Client: The site on my target, an SprT-like domain-containing protein from a Bacillota bacterium, mixes positively charged arginines with tyrosines, histidines and leucines. How does a 69-residue minibinder accommodate both charge and nonpolar surface?

The target is: MTKRTDLPCSEQALRDLYAALRLKYFRGPAGEPLLPPPEAVRVEWSDRATASAGLCYPQQRIIRLSTHYHARFPQDVEATLLHEMIHLIVPGHGPEFYRWMERIRALGGRVQRYARERALPKRAVWSYTCLSCRRSYAYSRRLAYGGRRHYCTHCGPVSGRLVERRLEP

The starting binder is: MNIFEELAAEYYDVEVEEIEVFDVEFDGEDYEVSYFIESENPQFDYNVENVAEVHQDGDDYTFKKIGSS

Consultant: We can compare each mutant with the working design, the best one so far. All structures and outcomes here are computed estimates, and none has been measured.

Client: Could you check whether E25→M with D30→S gives the target a stronger partner?

Consultant: Yes, a stronger predicted partner, which becomes the working design. On the binder's first strand, M25 gives up a salt bridge to target R48 but still lies against it. Loop position 30 has no steady contact either way. Elsewhere, binder E40 gains a salt bridge to target R149 and binder E18 a hydrogen bond to target Y145, while binder E20 loses target K122. Neither swap can take sole credit.

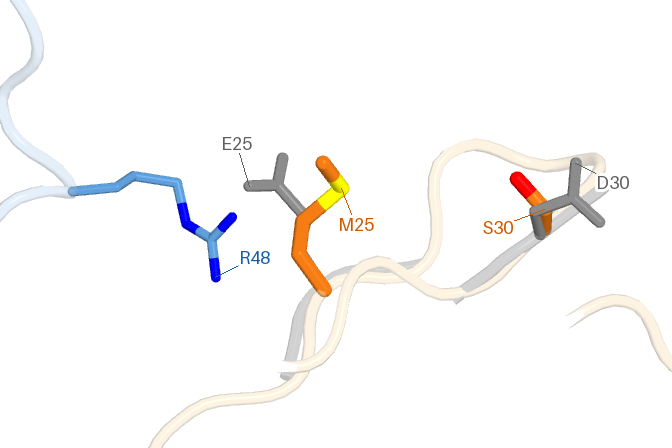
E25→M and D30→S with target R48, showing old side chains in gray, new ones in orange and target residues in blue. Each close-up shows one of several predicted models, with close polar atoms joined by dashes; the text goes by what most predictions agree on, which may be fewer bonds.

Client: Would E40→W with S69→V be a stronger or weaker candidate?

Consultant: Much weaker, the prediction suggests, with no reliable pose. In the working design, loop residue E40 pairs with target R149, and the terminal S69 backbone hydrogen-bonds to target H87. Added bulk or lost polarity may be responsible, but there are no new contacts to judge from.

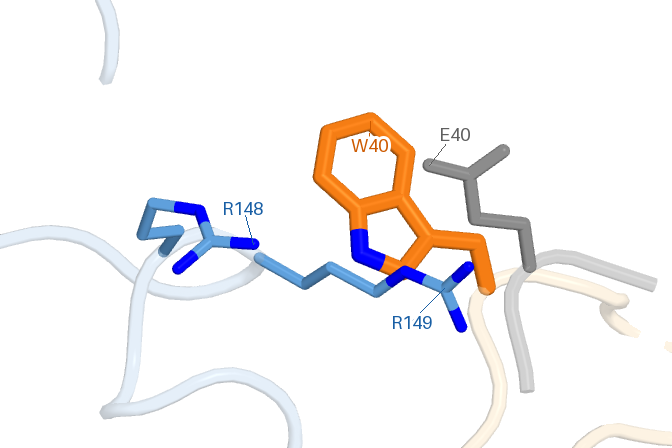
E40→W overlaid on the earlier pose, with target R148 and R149.

Client: How do E20→P, E38→R, E49→D and G67→T affect recognition?

Consultant: Predicted recognition suffers badly, and no dependable pose emerges. The original glutamates engage target R141, H150 and S52, respectively. Proline can disrupt a strand, arginine brings positive charge toward an already positive site, aspartate shortens reach, and threonine needs more room than glycine. Any of these could matter.

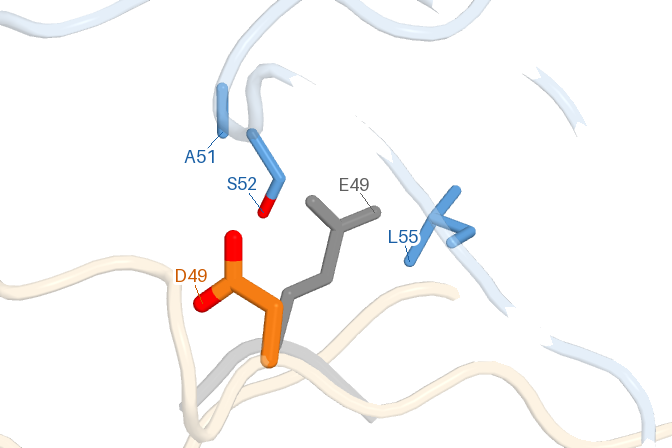
E49→D overlaid on the earlier pose, with target A51, S52 and L55.

Client: Does the E18→T, E20→Y mutant retain less affinity?

Consultant: Yes, it is predicted to retain less. Binder loop position 18 loses its hydrogen bond to target Y145. Binder Y20 still rests against target R141 but cannot form glutamate's salt bridge. The pose shifts and binder E40 parts from target R149, so lost charge pairing is a plausible cause.

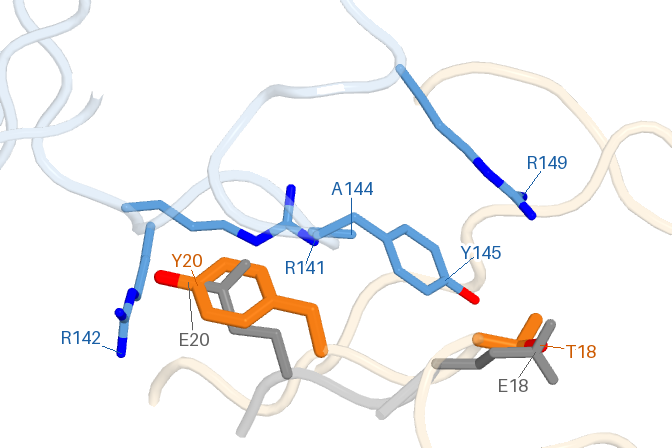
E20→Y and E18→T with target R141, Y145 and R149.

Client: Would S68→I with S69→L hurt the binder's grip?

Consultant: Yes, modelled binding weakens sharply, leaving no trustworthy pose. These serines at the binder's end hydrogen-bond through their backbones to target C56 and H87. Isoleucine and leucine have the same backbone groups, so I suspect their larger side chains hinder the close approach those bonds need.

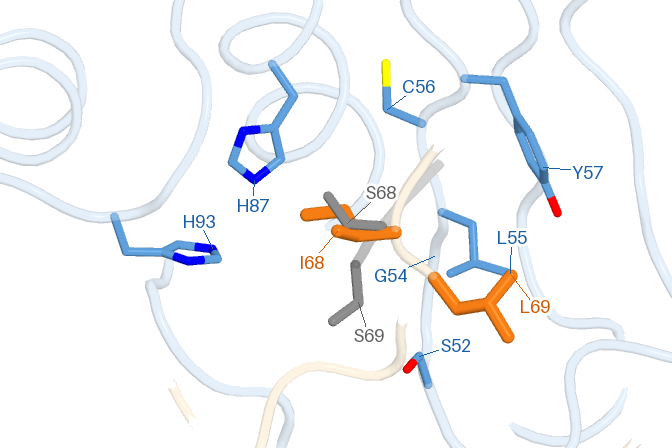
S68→I and S69→L overlaid on the earlier pose, with target L55, C56, Y57 and H87.

Client: Does M25→E with E49→T make a stronger partner?

Consultant: No, a far weaker one is predicted, and its placement is uncertain. Binder loop residue E49 hydrogen-bonds to target S52 and lies against target L55, which a short, branched threonine may not manage. The starting binder docks with E25, so suspicion falls on position 49, though that swap is not isolated.

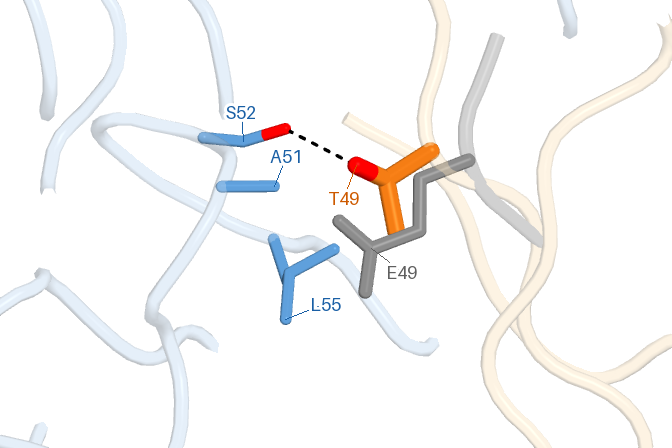
E49→T with target A51, S52 and L55.

Client: Is E18→W with M25→T a stronger or weaker candidate?

Consultant: Far weaker, by the prediction. Binder W18 meets target A144 instead of hydrogen-bonding to target Y145, while binder T25 stays against target R48. Binder F36 and Y46 both lose contacts with target R141, suggesting that the disturbance spreads beyond the swaps.

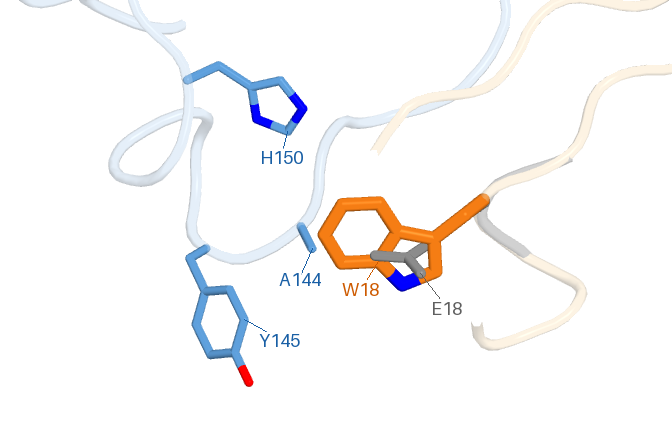
E18→W with target A144, Y145 and H150, the old binder overlaid on the new pose.

Client: Help me understand what E20→A, E40→D, Y46→F and I66→M do to recognition.

Consultant: Computed recognition falls steeply, without a credible pose. Alanine cannot keep the salt bridge to target R141, and aspartate has less reach toward target R149. Binder position 46 loses its hydroxyl, and a flexible methionine replaces the isoleucine lying against target Y57. Their effects cannot be separated.

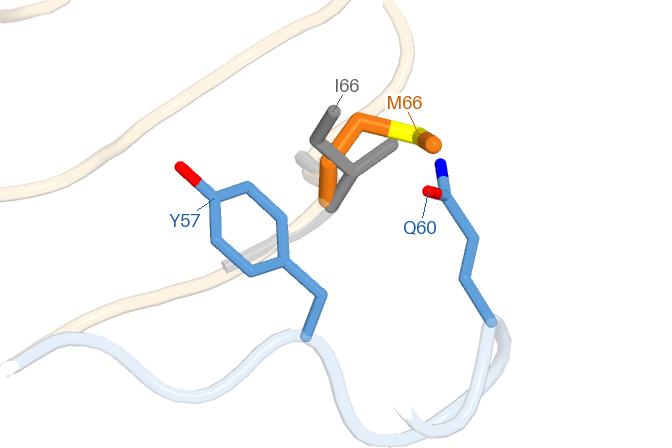
I66→M overlaid on the earlier pose, with target Y57 and Q60.

Client: Is less affinity retained with F22→S, D23→Y, E38→S and I66→Q?

Consultant: Yes, much less is expected. Binder S22 only grazes target A51, where phenylalanine sits snugly, and binder Y23 forfeits the salt bridge to target R48. Binder S38 loses hydrogen bonds to target A144 and H150. Binder Q66 keeps target Y57 and adds a hydrogen bond to target Q60, apparently too little compensation.

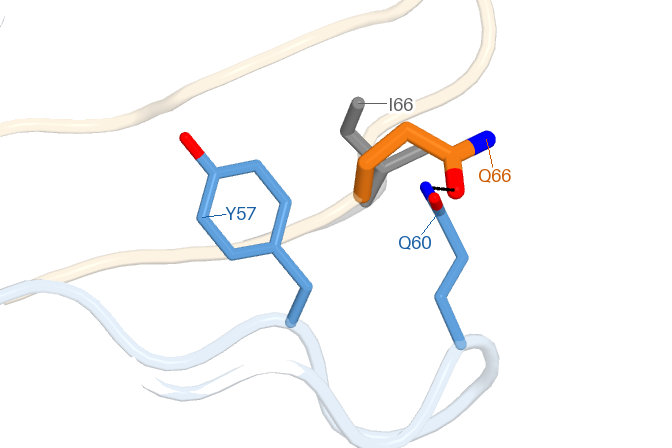
I66→Q with target Y57 and Q60.

Client: Would E10→K with V16→A loosen the grip?

Consultant: No, the predicted grip improves, and both swaps join the working design. Neither position 10 in the binder's helix nor position 16 in a loop steadily touches the target, before or after. Binder Y46 gains contact with target R141, while binder E18 loses its hydrogen bond to target Y145. These contacts don't really explain the gain.

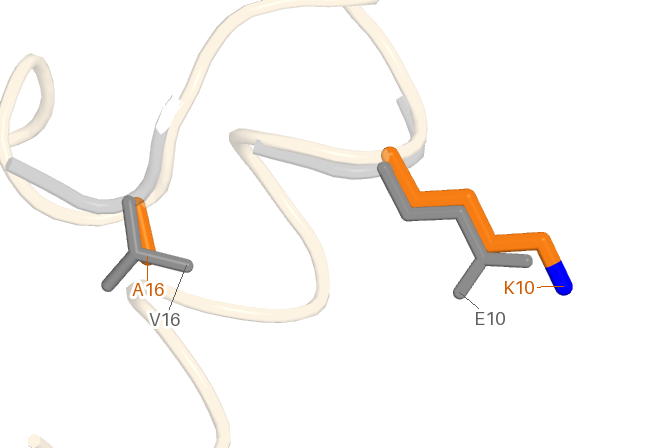
E10→K and V16→A, with no target residue near enough to draw.

Client: Could you check whether E17→D with Y46→F makes a stronger partner?

Consultant: No, a weaker one in the prediction. The binder's shorter D17 only brushes target Y145. Without its hydroxyl, loop residue 46 keeps just its backbone hydrogen bond to target R141, and its ring lies against target Y139 and H150 instead of R141 and L143. Binder E38 also loses target H150. Either swap could be responsible.

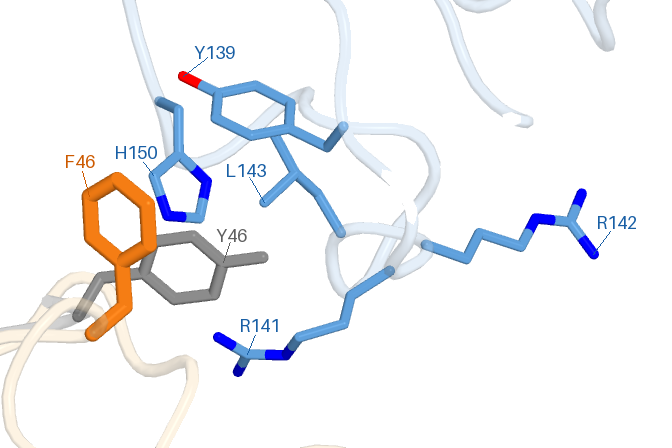
Y46→F with target Y139, R141, L143 and H150.

Client: Would E15→D, E32→Q, F36→T and S39→A give a stronger or weaker candidate?

Consultant: A much weaker one, as modelled. On the binder's second strand, neutral Q32 loses salt bridges to target R48 and R64, and small T36 gives up the ring's close contact with target A51 and R141. The pose shifts. Binder positions 15 and 39 remain marginal, making the strand swaps the likelier causes.

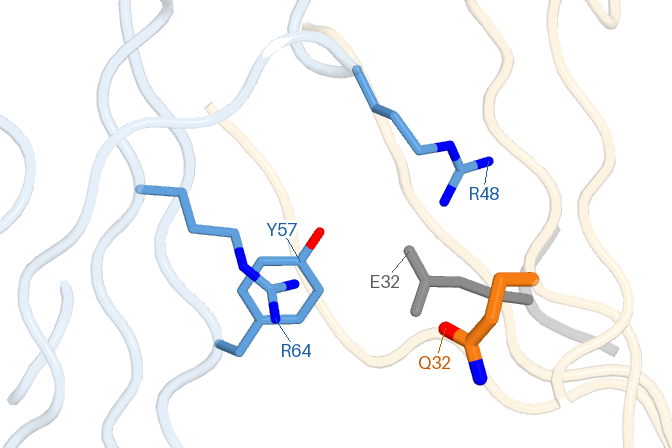
E32→Q with target R48, Y57 and R64.

Client: I wonder how E20→D with E40→K affects recognition.

Consultant: Predicted recognition suffers. Binder D20 preserves the salt bridge to target R141. Binder K40 stays beside target R149, but like charges now replace an attractive pair, which may be costly. Binder E38 also leaves target H150 and pairs with target R141.

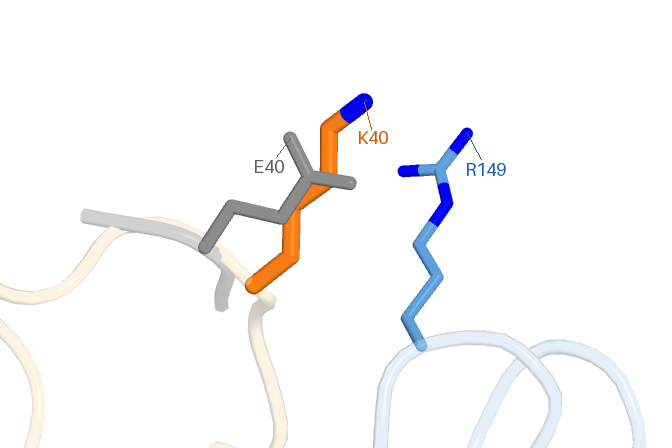
E40→K with target R149.

Client: Does the F22→Y, E38→Q mutant retain less affinity?

Consultant: Yes, its computed affinity is lower. Binder Y22 keeps target A51 and adds a hydrogen bond to target T50. However, binder Q38 has no lasting contact, whereas glutamate hydrogen-bonds to target A144 and H150, and binder Y46 loses target L143. The losses in this loop seem to outweigh the new bond.

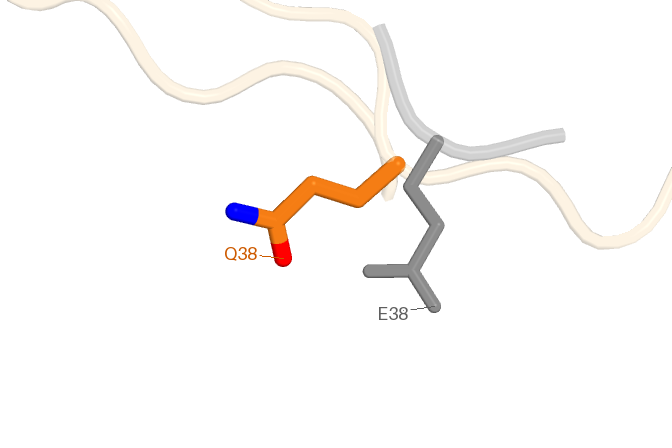
E38→Q, the old binder overlaid on the new pose, with no target residue near enough to draw.

Client: Would F36→E with S39→F hurt the grip?

Consultant: Yes, the modelled grip is far weaker. Binder E36 keeps target A51 but exchanges the ring's contact with target R141 for salt bridges to target R118 and K122. Binder F39 hardly reaches the target. The pose shifts, breaking binder E20's salt bridge to target R141, just as in the T36 mutant. That suggests the ring at position 36 helps hold the binder in place.

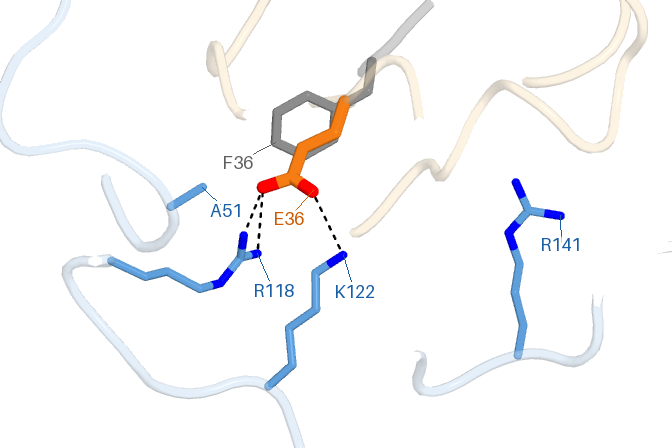
F36→E with target A51, R118, K122 and R141.

Client: Could you check whether E17→S, M25→W, E38→L and Q43→K make a stronger partner?

Consultant: Yes, a stronger one is predicted, and all four enter the working design. Binder L38 nestles against target Y139 and L143 while its backbone hydrogen-bonds to target H150, so nonpolar contact may substitute for glutamate's polar bonds. Binder W25 lies against target R48, a common pairing of aromatic ring and arginine. Binder S17 trades contact with target Y145 for a backbone bond to target R141, which also gains binder E5 and I19 but loses its salt bridge with binder E20. Binder position 43 still has no steady contact. The credit belongs to the set.

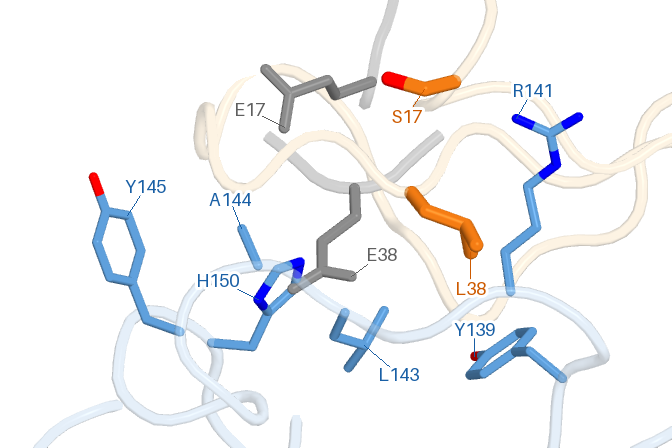
E38→L and E17→S with target Y139, R141, L143, Y145 and H150.

Client: Would E5→Q with E40→L be a stronger or weaker candidate?

Consultant: Neither; it is predicted to be about equivalent, so the working design stays. In the binder's helix, Q5 replaces a salt bridge to target R141 with a hydrogen bond. Binder L40 loses the charge pairing with target R149 but lies against target Y145, R149 and H150. The new contacts may offset the lost ones.

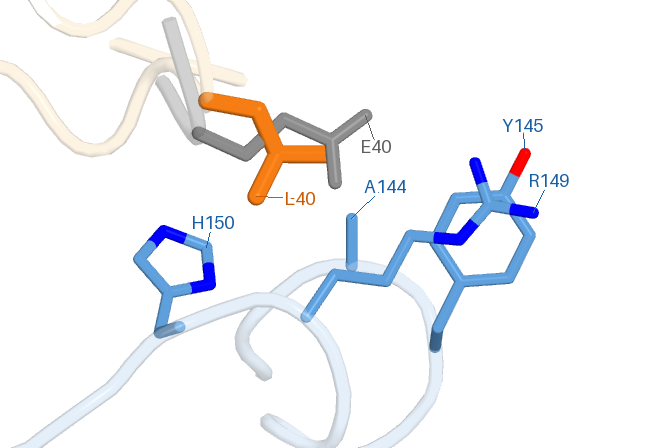
E40→L with target Y145, R149 and H150.

Client: Which design comes out best overall?

Consultant: The one carrying E10→K, V16→A, E17→S, E25→W, D30→S, E38→L and Q43→K. It is predicted to bind far better than the starting binder, with a confidently modelled interface.

Its sequence is: MNIFEELAAKYYDVEASEIEVFDVWFDGESYEVSYFILSENPKFDYNVENVAEVHQDGDDYTFKKIGSS

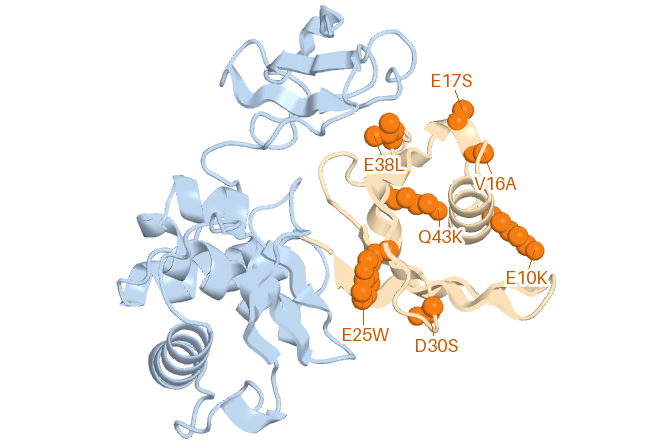
The whole final complex, with the target in pale blue, the binder in pale orange and side chains that differ from the start as orange spheres.

Client: So what does this target want from a binder?

Consultant: The predictions favor acids beside nonpolar side chains, though grouped swaps leave each position's role an inference. Binder D23 and E32 pair with target R48, and E32 also with target R64. Glutamates at binder positions 20 and 49 hydrogen-bond to target S140 and S52. The binder's favored rings are F22 against target A51, W25 against target R48, and F36 and Y46 against target Y139, where binder L38 also fits. Binder V51 and I66 cover target Y57, and small serines at binder positions 68 and 69 appear to allow backbone bonds to target C56 and H87.

The predictions argue against enlarging those serines, shortening binder E49, removing the rings at binder positions 22 and 36, or putting positive charge at 38 or 40. They also caution against chasing salt bridges, since new ones can accompany a shifted pose and much weaker computed binding.